Side-chain changes in a nanobody against a Halomarina DUF7344 protein

The target is a DUF7344 domain-containing protein from Halomarina.

Target sequence: MGTDEVLATNSREATIDETLRVLADHERRYVCYYLHREGSMDVDTLARWVAATKAGSHPSADDLTATGVALRHVHLPTLADTGIVEYDREEGVARLAEDAPFVRELLAVTGVELE

Starting nanobody, numbered sequentially along the chain: QVQLVESGGGLVQAGGSLRLSCAASGRTSRIKIMGWFRQAPGKEREIVGAIRWSDGSTYYADSVRGRVTISRDYAQNTVYLQMNSLKPEDTAVYYCAALNAEGFFGISRPFFYAYWGQGTQVTVSS

Predicted structure:
């Protein structure tokens, strides 16, 4: 195994570790799942769907607000910084990044049982 | 936002027909799907059907399949629910709702819909 192959292997392992760490949060997994299904979404709709999924029912106004704040200030910036999503803060729109095929594979393993 | 106004409800005999309308106004450009729901006394609100704004694709609940048709009028931002062969168990308040997402994923989940009309009563007598 040459130096280039060792460096490529280490870079791949670091990318896997980072992705798994970021996706250890269930709200970030719900975000990625809905963006995968819909392509792109406005953040207000995404927050409603994430909050509703967490509640298993109608989310309260407080839950919607808290989820929206978490998405805008924590989850979407974290996902964008790691190259998992593209987040346009000015337009309030997000989508899965084209270069995140490892994320799509992980989401496929978790299934689609959200009804 | 978006305001939705239903009309066309009323009293009809079993076997009859009704056409409900839902006019959308306000910032309607973000609406992707229009859904029809109904709620009978003492029951949960349930999906009747839905139509995607962009291509006219429709979904119908099994309980009404073959008896209802949903259509749209782009020029008037209006959707219609044509109900035929009405039964007493169709008695309910009918609501239209708007969804800002393209996929039929989750289409039957009322809490995914951000905008709702006030409802129109449909009563089917024997």
């Amino acid at each position: 195994m040459g130096t280039d192959e060792v460096l490529a292997t280490n870079s791949r392992e670091a990318t896997i570790d980072e992705t798994l760490r970021v996706l250890a949060d269930h709200e970030r997994r719900y975000v990625c799942y809905y963006l995968h299904r819909e392509g792109s979404m406005d953040v207000d709709t995404l927050a409603r769907w994430v909050a509703a999924t967490k509640a298993g029912s109608h989310p309260s106004a407080d839950d919607l607000t808290a989820t929206g704040v978490a998405l805008r200030h924590v989850h979407l910036p974290t996902l964008a910084d790691t190259g998992i999503v593209e987040y346009d803060r000015e337009e309030g729109v997000a989508r899965l990044a084209e270069d995140a095929p490892f994320v799509r594979e992980l989401l496929a393993v978790t299934g689609v049982e959200l009804e | 936002q978006v305001q939705l106004v239903e009309s066309g409800g009323g009293l009809v005999q079993a076997g009859g027909s009704l056409r409900l309308s839902c006019a959308a106004s306000g910032r309607t450009s973000r609406i992707k799907i229009m859904g029809w729901f109904r709620q009978a006394p003492g029951k949960e609100r349930e999906i009747v059907g839905a139509i995607r704004w962009s291509d006219g694709s429709t979904y119908y609940a099994d309980s009404v399949r073959g008896r209802v048709t949903i259509s749209r009028d782009y020029a008037q931002n209006t959707v219609y629910l044509q109900m035929n062969s009405l039964k007493p168990e169709d008695t309910a308040v009918y609501y239209c709702a708007a969804l800002n997402a393209e996929g039929f994923f989750g289409i039957s989940r009322p809490f995914f819909y951000a905008y709702w009309g006030q409802g129109t009563q449909v009563t089917v007598s024997s």

All structures here are predicted, and every verdict on binding is computed from them rather than measured.

The first round changes F to E at position 111, in the nanobody's CDR3 loop, where the phenylalanine lies against target loop residues S57 and H58. The modelled interaction gets stronger. Glutamate keeps both neighbours and also reaches target A52, so a flexible, polar side chain may suit this partly polar patch better than a ring. The variant becomes the working design.

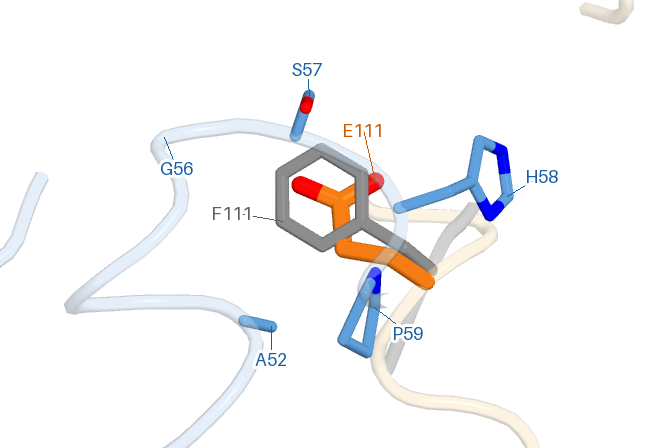
F to E at position 111, with the old side chain gray, the new one orange and target residues A52, S57, H58 and P59 blue. These views use one predicted model apiece and draw its polar contacts as dashes; the text goes by what most predictions agree on, which may be fewer bonds.

Round two changes F to V at position 112. This CDR3 phenylalanine rests on Y34, W49 and A52 in the target's helices and makes a backbone hydrogen bond to W49. The variant ranks far worse and is dropped. It cannot be placed reliably on the target, perhaps because valine is too short to cover this hydrophobic surface.

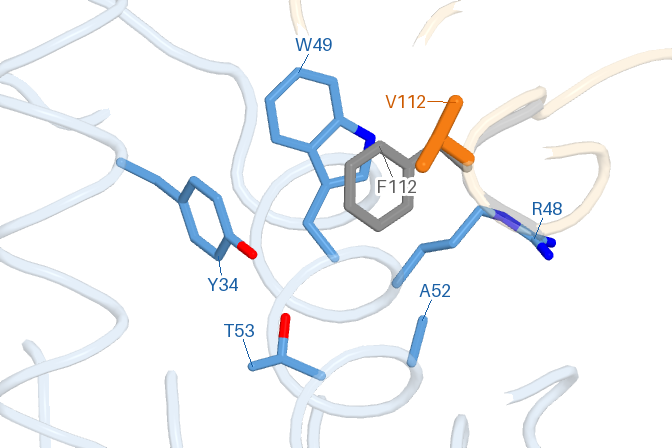
F to V at position 112, overlaid on the earlier pose beside target Y34, W49 and A52.

Round three pairs E to Y at position 102, whose backbone hydrogen-bonds to target E38, with F to L at position 112, over target W49. The pair ranks far worse, with no dependable binding geometry. Leucine is hydrophobic but lacks a flat aromatic face, a plausible cause, although the tyrosine may contribute.

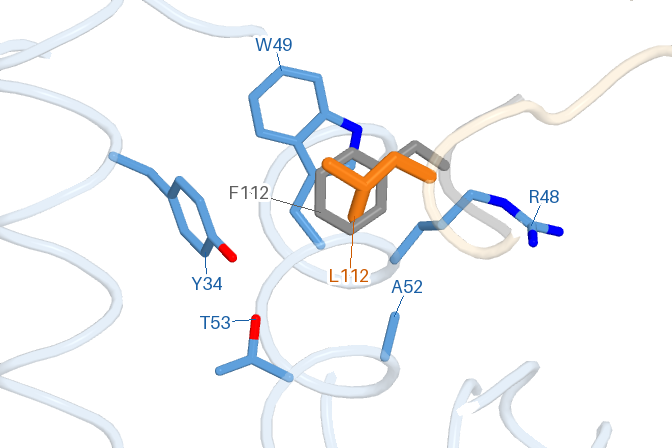
F to L at position 112, near target Y34, W49 and A52.

In round four the change is Y to P at position 113, a CDR3 residue that only grazes target R48. The modelled interaction gets weaker. Proline grazes R48 too, so the contacts do not explain the loss. Its constrained backbone may disturb the loop beside binder F112.

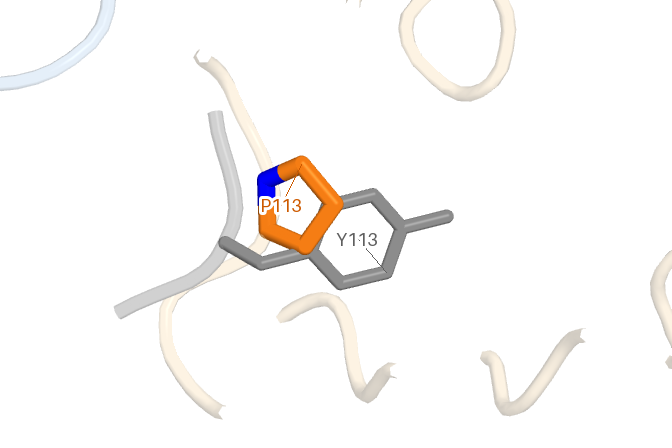
Y to P at position 113, with no target residue near enough to draw.

Round five combines L to D at position 99, A to R at position 101 and F to Q at position 112. All three original CDR3 residues lean on target W49. This design ranks far worse, and the prediction finds no convincing complex. Charged and polar groups probably make poor partners for the tryptophan ring, but no single change can be blamed.

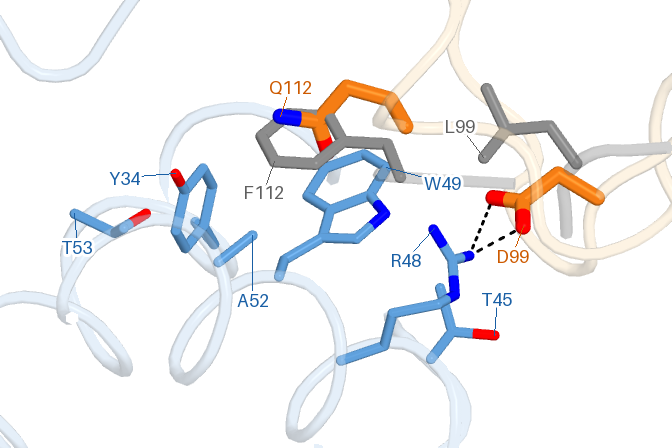
F to Q at position 112 and L to D at position 99, around target Y34, T45, R48 and W49.

Round six changes S to T at position 108, which has no lasting target contact, and E to Y at position 111, beside target A52, S57 and H58. The result is a weaker modelled interaction. Threonine stays free of the target, tyrosine keeps the same partners, and binder R109 gains a contact with target E115. These contacts leave the loss unexplained, though it fits the first round's hint that position 111 prefers glutamate to a ring.

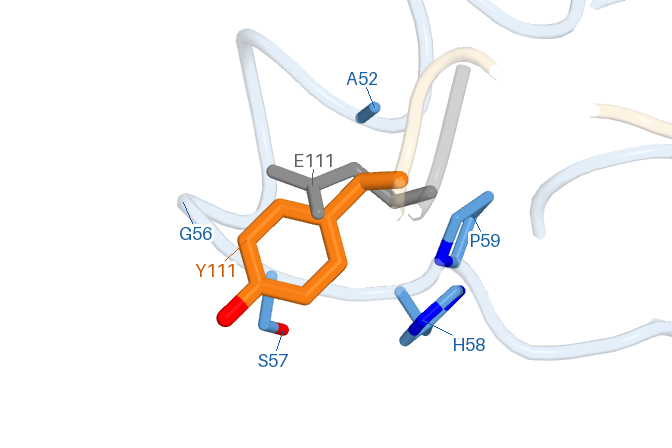
E to Y at position 111, beside target A52, S57 and H58.

Round seven brings R to M at position 109, where the arginine brushes target L114 and E115, together with F to Y at position 112, on the patch around target W49. The combination ranks far worse. No trustworthy placement emerges, and this round alone cannot separate the lost charge from the added hydroxyl.

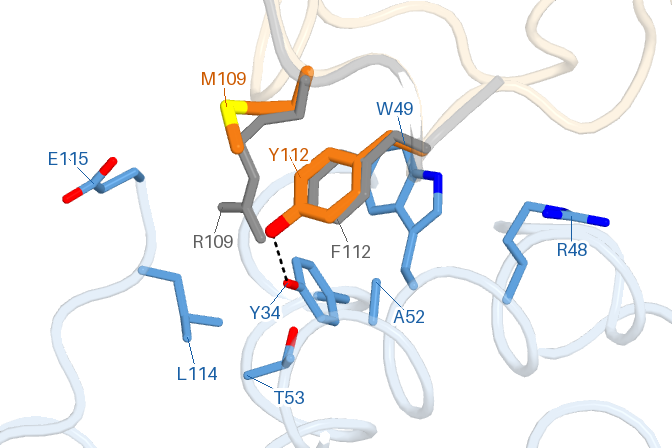
F to Y at position 112 and R to M at position 109, with target Y34, W49, L114 and E115.

Round eight makes the F to Y change at position 112 alone, on the ring that meets target Y34, W49 and A52. It too ranks far worse, again without a reliable complex. The hydroxyl is therefore enough to do the damage, possibly because it lacks room or is buried without a partner. The working design still carries only the first round's change.

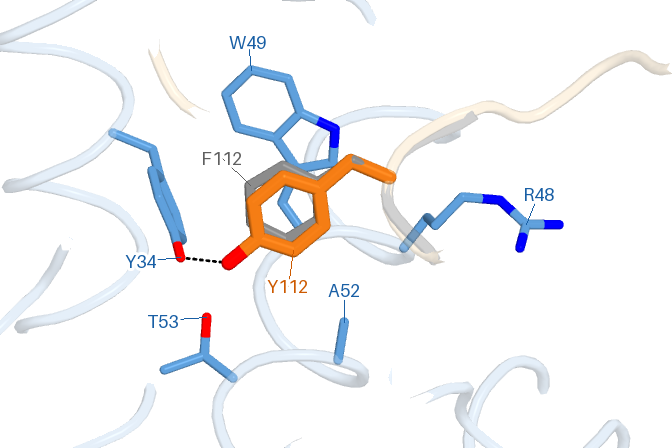
F to Y at position 112, near target Y34, W49 and A52.

Round nine changes K to S at position 32 in CDR1 and W to L at position 53 in CDR2. Neither original residue touches the target consistently. The modelled interaction strengthens, and both changes join the working design. The new residues make no steady contact either, but binder R30 gains a salt bridge to target D44, and binder N100 a backbone hydrogen bond to target T45. Smaller side chains may let the neighbouring loops settle closer, an indirect effect that cannot be assigned to either change.

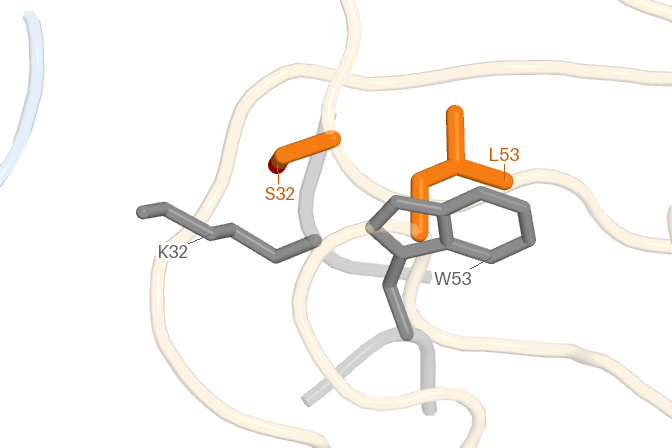
K to S at position 32 and W to L at position 53, with no target residue near enough to draw.

Round ten changes E to S at position 102, G to K at position 103 and I to V at position 107. The first two of these CDR3 residues make backbone hydrogen bonds to target E38, while the isoleucine has no regular partner. The variant ranks better, and all three changes are carried forward. The backbone bonds persist, serine adds hydrogen bonds to the side chain and backbone of E38, and lysine lies against it. Valine stays clear of the target. A more positive loop plausibly suits this acidic spot, though the credit belongs to the set.

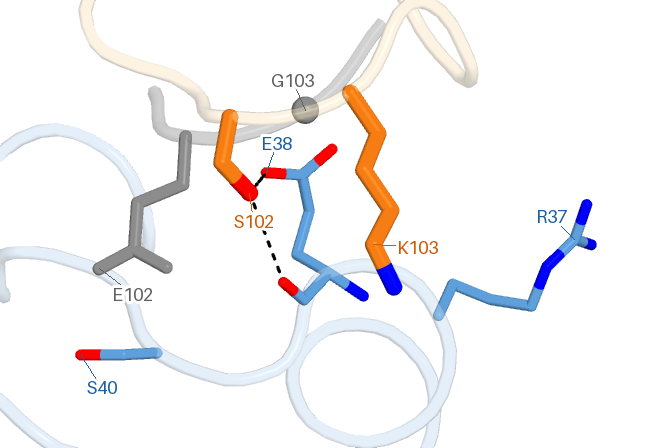
E to S at position 102 and G to K at position 103, beside target R37, E38 and S40.

Round eleven changes S to T at position 102, the serine now hydrogen-bonded to target E38. The ranking is essentially unchanged, and serine stays. Threonine makes the same bonds, and its extra methyl group appears to matter little.

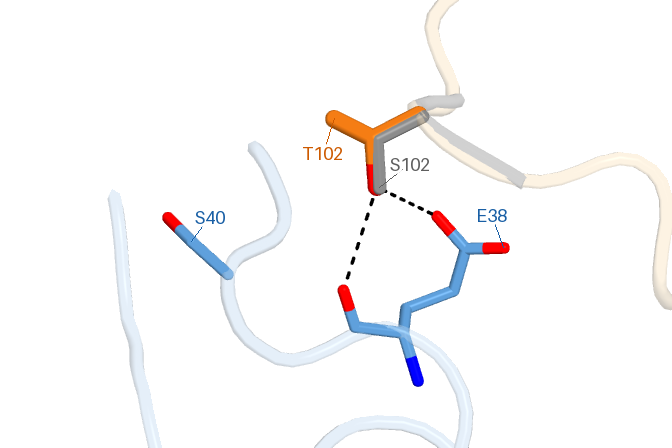
S to T at position 102, near target E38 and S40.

Round twelve changes S to E at position 102 and K to G at position 103, both facing target E38, along with A to E at position 114, which rests against target R48. The modelled interaction weakens, and the changes are discarded. Positions 102 and 103 keep only their backbone bonds to E38, and binder E114 touches R48 without forming a salt bridge. Binder N100 loses its hydrogen bond to target D42, while binder W116 picks up target H58. Added negative charge near an acidic surface is a possible cause.

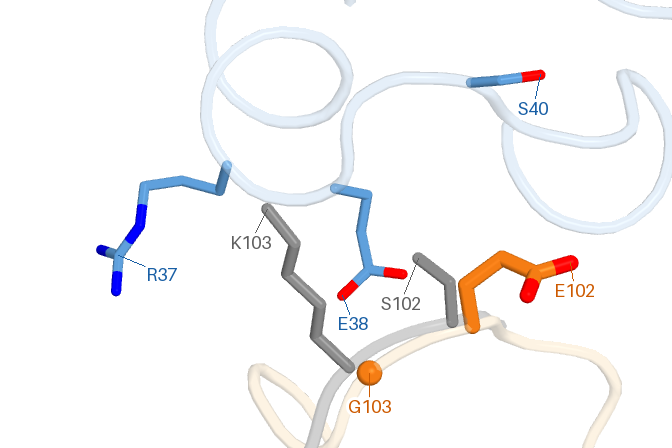
S to E at position 102 and K to G at position 103, beside target R37, E38 and S40.

Round thirteen changes N to S at position 100 and F to D at position 105, both in CDR3. The asparagine hydrogen-bonds to target D42 and T45, and the phenylalanine nestles among target Y33, Y34, R37 and W49. This variant ranks far worse, and no credible complex is predicted. Putting a small acid into a largely aromatic cluster is the likelier cause, though the serine is not tested alone.

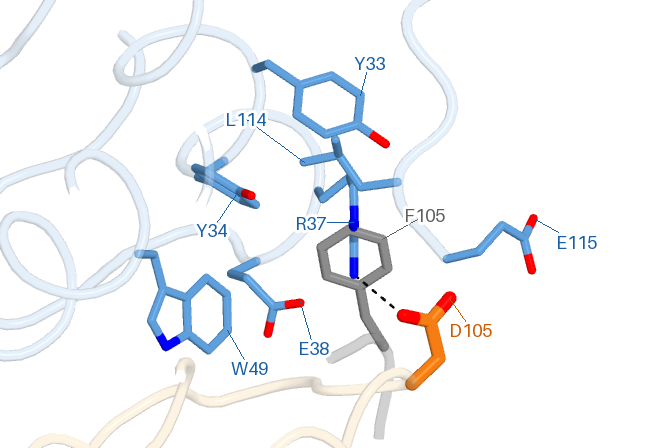
F to D at position 105, among target Y33, Y34, R37 and W49.

Round fourteen combines S to D at position 102, R to P at position 109 and E to Y at position 111. In the working design, the serine bonds to target E38, the arginine forms a salt bridge with target E115, and the glutamate meets target A52, S57 and H58. The modelled interaction becomes much weaker. The nanobody shifts, leaving aspartate scarcely in reach of E38 and proline without a partner, and binder F105 slips off target Y33 and Y34. The tyrosine adds contact with target P59 and a backbone bond to R48, binder N100 rearranges on target D42, and binder A101 meets E38, but these do not compensate. Charge repulsion and a stiffened loop may both contribute.

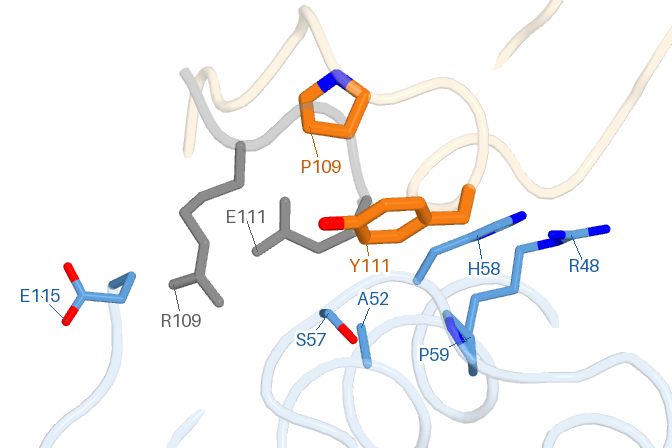
E to Y at position 111 and R to P at position 109, with target R48, H58, P59 and E115.

Round fifteen changes only S to E at position 102, replacing the hydroxyl that bonds to target E38. The variant ranks about the same, and the working design keeps serine. Only the backbone bond remains, so the serine's extra bonds seem to add little. The gain in round ten thus more likely involves position 103 or 107, and the loss in round twelve position 103 or 114. The lysine at 103 is common to both but is never tested alone.

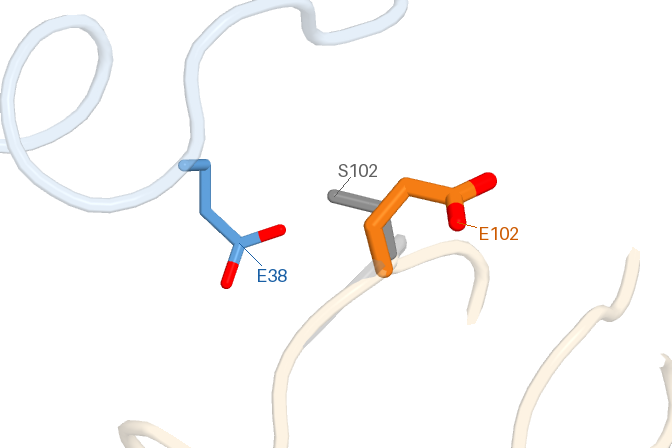
S to E at position 102, beside target E38.

The best design overall is the one from round ten, which differs from the start by carrying S32, L53, S102, K103, V107 and E111. It ranks far better than the starting nanobody, and its interface is predicted with confidence.

Final sequence: QVQLVESGGGLVQAGGSLRLSCAASGRTSRISIMGWFRQAPGKEREIVGAIRLSDGSTYYADSVRGRVTISRDYAQNTVYLQMNSLKPEDTAVYYCAALNASKFFGVSRPEFYAYWGQGTQVTVSS

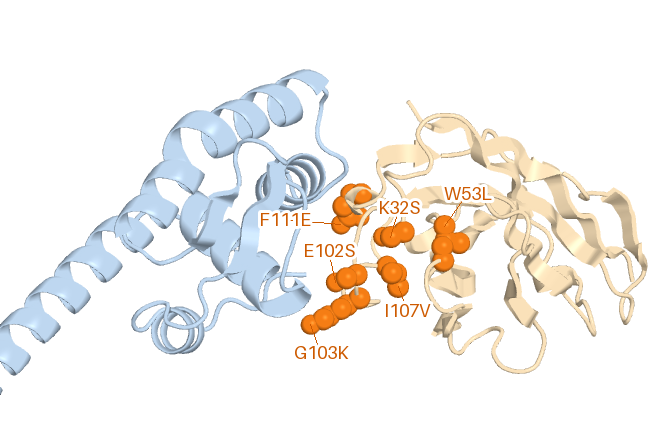
The final complex, with the target pale blue, the nanobody pale orange and the side chains that differ from the start as orange spheres.

Against this target, the predictions favor a CDR3 that covers the aromatic surface around target Y34 and W49 with phenylalanines at 105 and 112, supported by nonpolar L99 and A101. Position 112 is the clearest requirement, since even tyrosine is not tolerated there. Around this core they favor polar contacts: binder R30 with target D42 and D44, binder N100 with target D42 and T45, and binder R109 with target E115. The backbone at binder positions 102 and 103 holds target E38, with serine, threonine or glutamate acceptable at 102 and lysine probably useful at 103. Glutamate is preferred to an aromatic ring at 111, and the smaller residues at 32 and 53 help as a pair. The predictions disfavor replacing F112 or placing proline at 113 and, on the evidence of combined changes only, putting charge into the hydrophobic core or proline at 109.